Reshaping a nanobody against a bacterial DUF4440 domain-containing protein

The starting design is a nanobody that sits against helices and neighbouring loops of its target, a bacterial DUF4440 domain-containing protein. Every structure and outcome here is computed, and no binding has been measured.

Target sequence: MDSPEAVLADEVRRLIEVVEQKRYSAMLASDVAALEDLLDDNLVYTHSFGERDDKAGYLEKVANRFFVYHEIHHSSERIIVRERCAIVAGTMRAKATVGTAIREINNSCMAVWGKSGNQWRLLAYQPTPLAG

Starting nanobody: QVQLQESGGGLVQAGGSLRLSCAASGTILSDYPMGWYRQAPGKQREWVAGILRRGTTVYADFVKGRFTISRDNAKNTVFLQMNSLKPEDTAVYYCNRWVPKESGKELPWGKGTQVTVSS

This is the structural model for those sequences.
Amino acid sequence: MDSPEAVLADEVRRLIEVVEQKRYSAMLASDVAALEDLLDDNLVYTHSFGERDDKAGYLEKVANRFFVYHEIHHSSERIIVRERCAIVAGTMRAKATVGTAIREINNSCMAVWGKSGNQWRLLAYQPTPLAG
Amino acid sequence: QVQLQESGGGLVQAGGSLRLSCAASGTILSDYPMGWYRQAPGKQREWVAGILRRGTTVYADFVKGRFTISRDNAKNTVFLQMNSLKPEDTAVYYCNRWVPKESGKELPWGKGTQVTVSS
């Protein structure tokens, strides 16, 4: 018999899996409007090369097609749920054009989702490139 | 029929200000992200600023800190406040939906409004 807290945490984990999939799908489609709905106004987005963007900067790069993803494979290996926070530890492989260069991306990653009102929005993203 | 009408352009001295307006008929502008674009003679049309459905604004680097995009949903109008104008801002300015170009959701382009900045 699961506690009420365990049942609620499982519900949040399922929601986070849904918004994670929506985020990667929106990235693949260069869908700026969908990303605006999924990103927190105080977003801290770290790229594989270490440069950081706020929400406006990230959306600007998507809108100007500085990043264009050709395929994305992701997993959510662990989701830690707290009252207004969810932390996703996972992996992400992708093929992308960044500027003029084709890049192969293979990262472990941490994504932090925050609850604002009734919406979960991405607060922070931190990848770590995997060797080889 | 959907129509966009840009206005507010003119001749201004460098360092001056202008406020452009984009009014629409036949569509609701707040249903889509909106953008301002410009085209100088002999150049391709380039994006200047965007406003998203939740109000997030984004700017091209060459106008950051000088231009402000805004929207008045009651008037179905999008604005571009242009401050600290430079001669290189001289162009015809256009508005449109800010959507992926292969989406098929761009509106017919208006005639634009001429901005001329003298040194």

Numbering runs sequentially along each chain, without an antibody scheme, and residues belong to the nanobody unless marked as the target's.

CDR2 supplies most of the interface. Its backbone from R53 through T56 hydrogen-bonds to target E36, while R53 and R54 form salt bridges with target D37 and D41, respectively. L52 and the CDR3 residue W98 rest against target V32, and V58 meets target L59 and E60. Each mutant is built on the best design so far, the incumbent, and compared with it.

1. What do L52N and R54E do together? L52 lies against target V32 and E36, while R54 hydrogen-bonds to target E36 and pairs with target D41. Prediction: the mutant is expected to bind worse, and the starting design stays. No reliable binding position emerges. Lost nonpolar contact and an acid facing target D41 are both plausible causes.

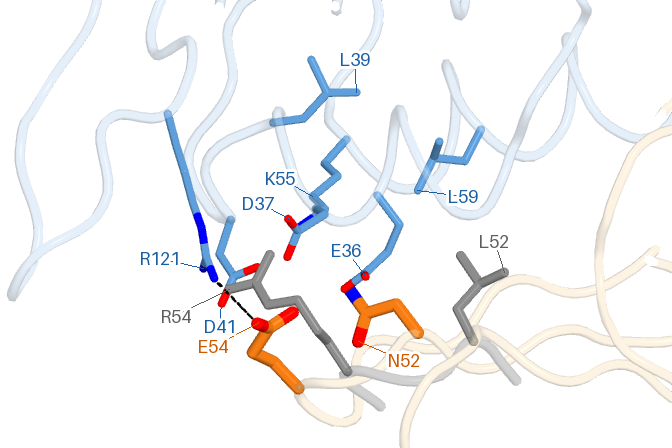
R54E and L52N near target E36, D41 and L59, with old side chains gray, new ones orange and target residues blue. Dashes in these pictures mark polar contacts in a single prediction; only those that persist from model to model count as bonds in the text.

2. How do V58I and K105D fare? V58 touches target L59 and E60, while K105 in CDR3 has no lasting contact. Prediction: the pair is predicted to be beneficial and joins the incumbent. I58 keeps the same partners, D105 makes no steady contact, and framework D61 now meets target N64. Isoleucine may fill the space better, but the charge reversal could also contribute.

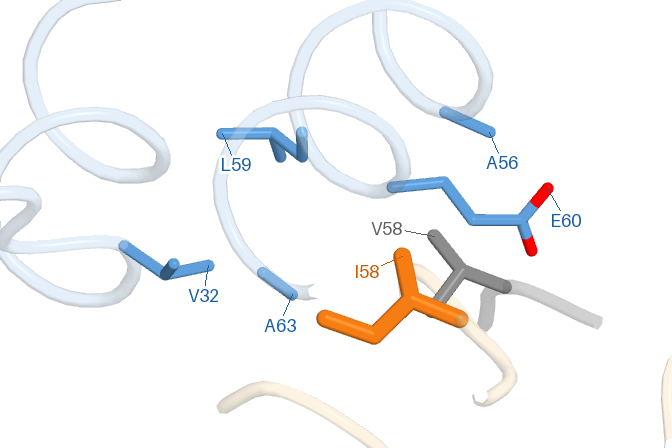
V58I with target V32, L59 and E60.

3. What follows from P33S and E106L? P33 in CDR1 grazes target A33, and E106 in CDR3 has no regular partner. Prediction: this mutant is predicted to bind better and becomes the incumbent. Neither new residue holds a steady contact, and W98 loses touch with target A63, so the contacts do not explain the gain.

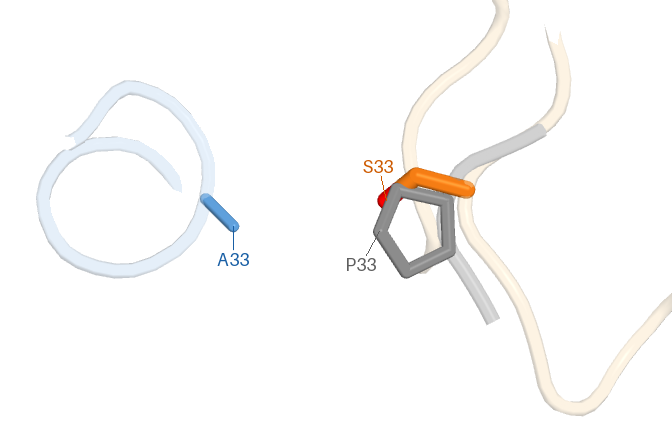
P33S beside target A33.

4. What does Y59I do? Y59 in CDR2 hydrogen-bonds through its backbone to target E60 and N64. Prediction: the swap is predicted to be strongly deleterious and is dropped. The nanobody can no longer be placed with confidence. Isoleucine has the same backbone groups, so the effect is probably indirect, perhaps through local shape.

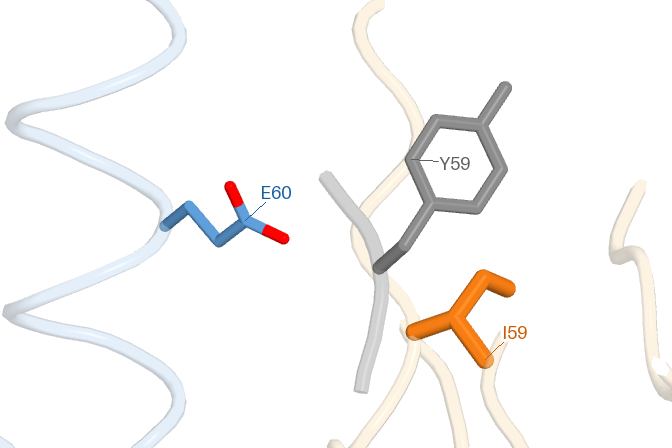
Y59I beside target E60.

5. How does R54F affect the interface? R54 bonds to the backbone of target E36 and L39 and pairs with target D41, though it lies near the positive target K55 and R121. Prediction: modelled binding is far worse, so R54 stays. No dependable complex results. Phenylalanine offers neither charge nor side-chain hydrogen bonds, a loss that likely outweighs any relief from repulsion.

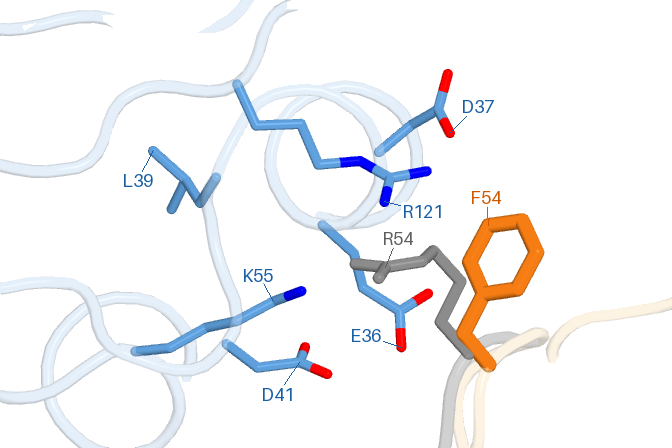
R54F among target E36, L39, D41 and R121.

6. What happens with W98V? The large W98 ring rests on target V32. Prediction: the mutant is predicted to bind far better and takes over as incumbent. V98 only brushes target V32, while I58 gains contact with it. Removing bulk from CDR3 may let CDR2 settle closer to this nonpolar patch.

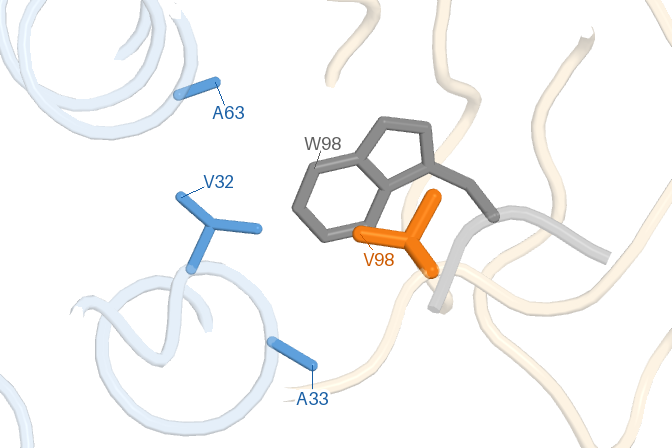
W98V with target V32, A33 and A63.

7. What comes of I58N with Y59E? I58 covers target V32, L59 and E60, and the Y59 backbone bonds to target E60 and N64. Prediction: together they are predicted to be strongly deleterious, and the incumbent stands. The binding position is uncertain. Asparagine may suit the nonpolar patch poorly, and glutamate may repel target E60, but their shares cannot be separated.

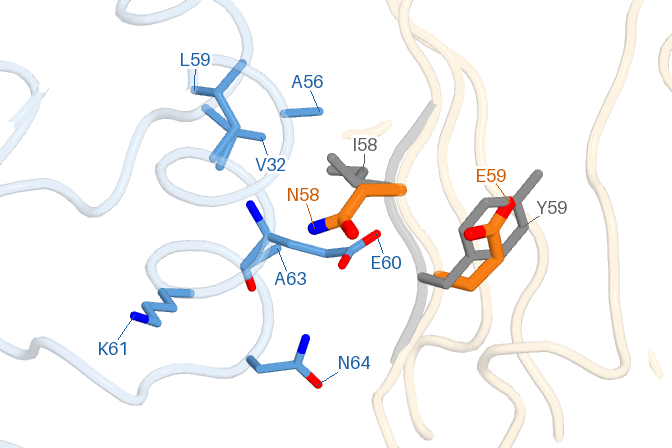
I58N and Y59E, overlaid on the earlier design's pose, with target V32, L59, E60 and N64.

8. What is the effect of L52F? L52 fits against target V32 and E36. Prediction: far worse binding is expected, so leucine remains. F52 adds contact with target A33, but the backbones of R53, R54 and G55 lose their hydrogen bonds to target E36. The ring probably pushes the loop away from that carboxylate.

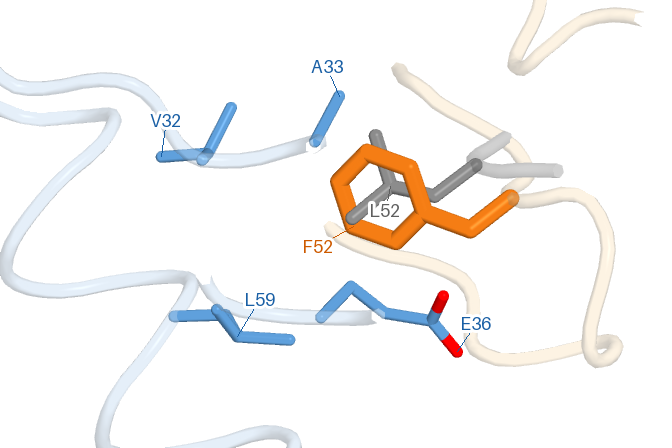
L52F with target V32, A33 and E36.

9. How do R54T and Y59L behave together? R54 links to target E36, L39 and D41, and the Y59 backbone to target E60 and N64. Prediction: the mutant is predicted to bind far worse and is set aside. It finds no convincing placement. Short, uncharged threonine cannot replace the salt bridge, a likely cost, though Y59L may hurt too.

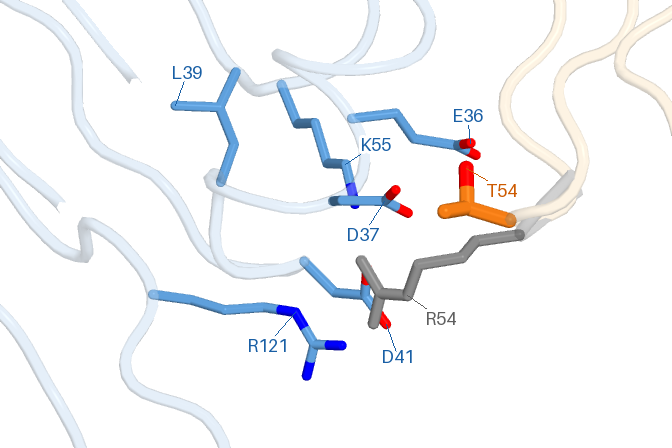
R54T, overlaid on the earlier design's pose, with target E36, L39 and D41.

10. What does Y59S change? Y59 engages target E60 and N64 through its main chain. Prediction: the swap is predicted to be deleterious, and tyrosine stays. S59 keeps those bonds and adds a side-chain hydrogen bond to target E60, so the contacts do not account for the decline. The tyrosine ring may support the nanobody's own structure.

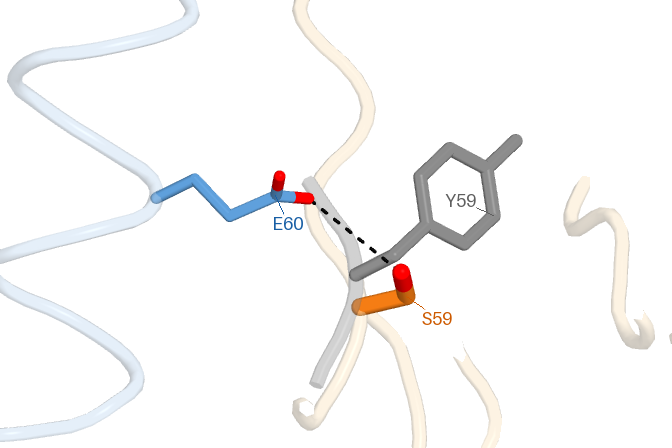
Y59S beside target E60.

11. How does I58L compare? I58 sits against target V32, L59 and E60. Prediction: the swap is predicted to be roughly neutral, and the incumbent keeps isoleucine. L58 touches the same residues, suggesting that size and nonpolar character matter more here than branching.

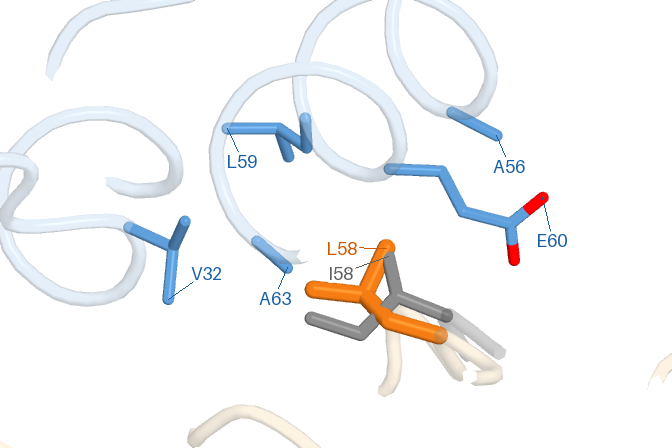
I58L with target V32, L59 and E60.

12. What if L52F comes with Y59T? L52 contacts target V32 and E36, while the Y59 backbone holds target E60 and N64. Prediction: computed binding is far worse, and neither swap is kept. T59 preserves its backbone bonds, F52 also reaches target A33 and L59, and R54 gains a salt bridge to target E36. Yet the backbone from R53 to G55 releases target E36, as with L52F alone, which points to the ring as a cause.

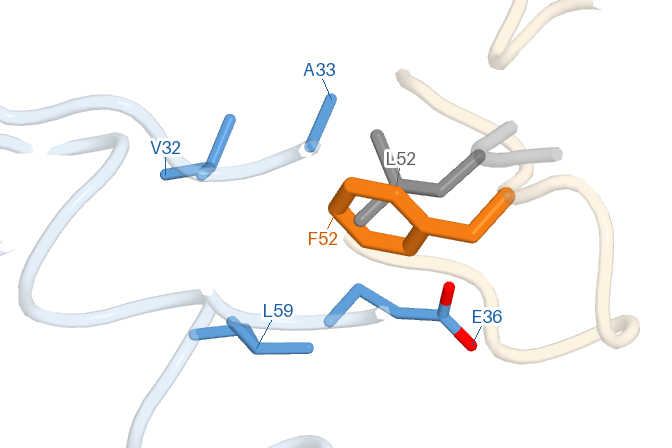
L52F with target V32, A33, E36 and L59.

13. Where do S33I and L52Y lead? S33 skims target A33, and L52 leans on target V32 and E36. Prediction: the pair is predicted to be strongly deleterious, leaving the incumbent unchanged. No trustworthy arrangement appears. Tyrosine may crowd the loop as phenylalanine seems to, although an effect of S33I cannot be excluded.

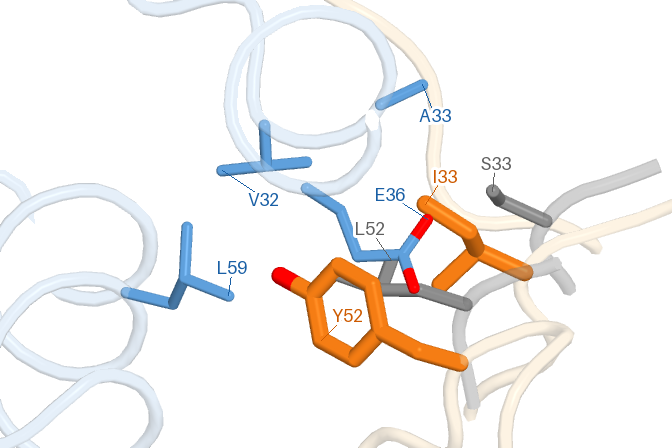
L52Y and S33I with target V32, A33 and E36.

14. What does K101P do in CDR3? K101 lies close to target R65, another positive side chain. Prediction: the mutant is predicted to bind better and is the new incumbent. P101 rests against target S30. Removing the repulsion probably helps, and proline may also steady the loop.

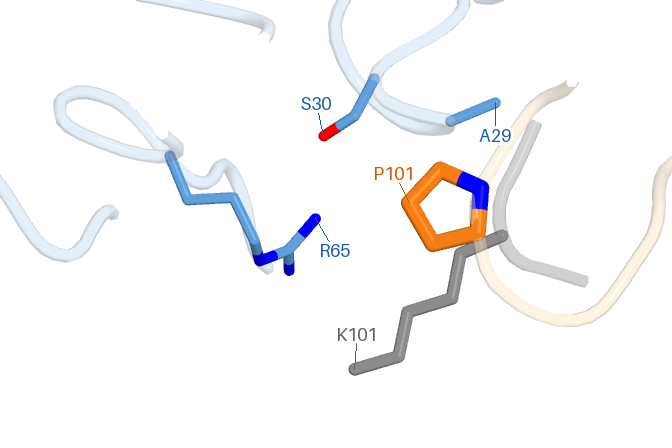
K101P with target A29, S30 and R65.

15. How do R53K and R54I fare? Both arginines bond to target E36, with R53 also pairing with target D37 and R54 with target D41. Prediction: much worse binding is predicted, so both arginines stay. The mutant's placement is unresolved. Lysine retains a positive charge, making R54I the likelier cause, but R53K is not tested alone.

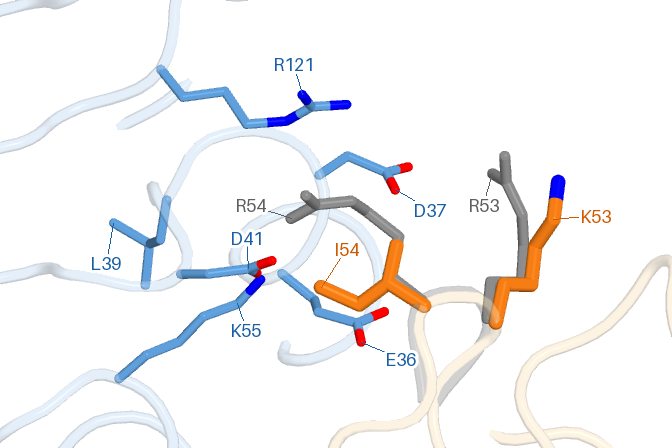
R54I and R53K, overlaid on the earlier design's pose, with target E36, D37 and D41.

16. What results from T56N with V98Y? T56 hydrogen-bonds to target E36 and touches target A56 and L59, while V98 lightly meets target V32 and A33. Prediction: the combination is predicted to be strongly deleterious and is discarded. N56 keeps the bonds to target E36 but loses target A56. Y98 presses on target V32, I58 gains target A63, and R54 loses its bond to the target L39 backbone. Renewed bulk at position 98 may shift CDR2, consistent with W98V, though T56N could share the blame.

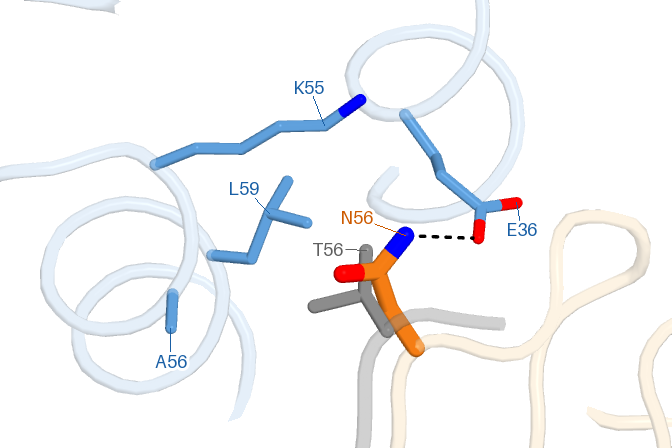
T56N with target E36, A56 and L59.

The best design overall is mutant 14, carrying P33S, V58I, W98V, K101P, K105D and E106L. It is predicted to bind far better than the start, with a confidently modelled interface.

Final nanobody: QVQLQESGGGLVQAGGSLRLSCAASGTILSDYSMGWYRQAPGKQREWVAGILRRGTTIYADFVKGRFTISRDNAKNTVFLQMNSLKPEDTAVYYCNRVVPPESGDLLPWGKGTQVTVSS

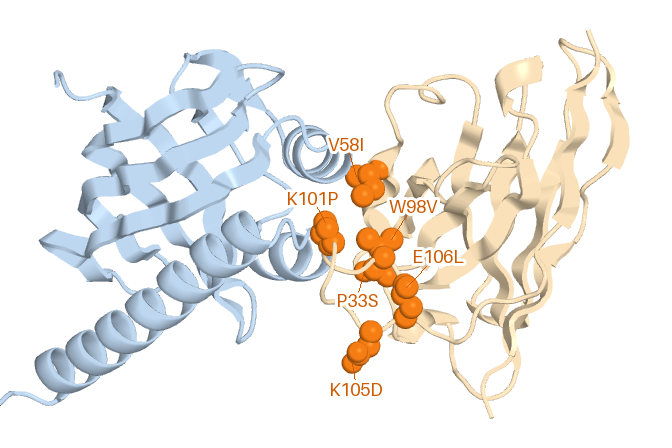
The whole final complex, with the target pale blue, the nanobody pale orange and side chains that differ from the start as orange spheres.

The predictions favor a CDR2 whose backbone, from R53 through T56, holds target E36. They favor keeping R53 and especially R54 for target D37 and D41, with T56 adding a side-chain hydrogen bond to target E36. The nonpolar patch at target V32 and L59 suits medium aliphatic side chains: leucine at position 52, and isoleucine or leucine at 58. Tyrosine is preferred at 59, even though its bonds to target E60 and N64 come from the backbone.

Around this core, framework W47, D61 and K64 meet target A63, N64 and E60, respectively. In CDR3, the predictions favor a small valine at 98 and an uncharged proline at 101. They argue against aromatic bulk at 52 or 98, a positive charge beside target R65, and extra contacts gained at the expense of the backbone's hold on target E36.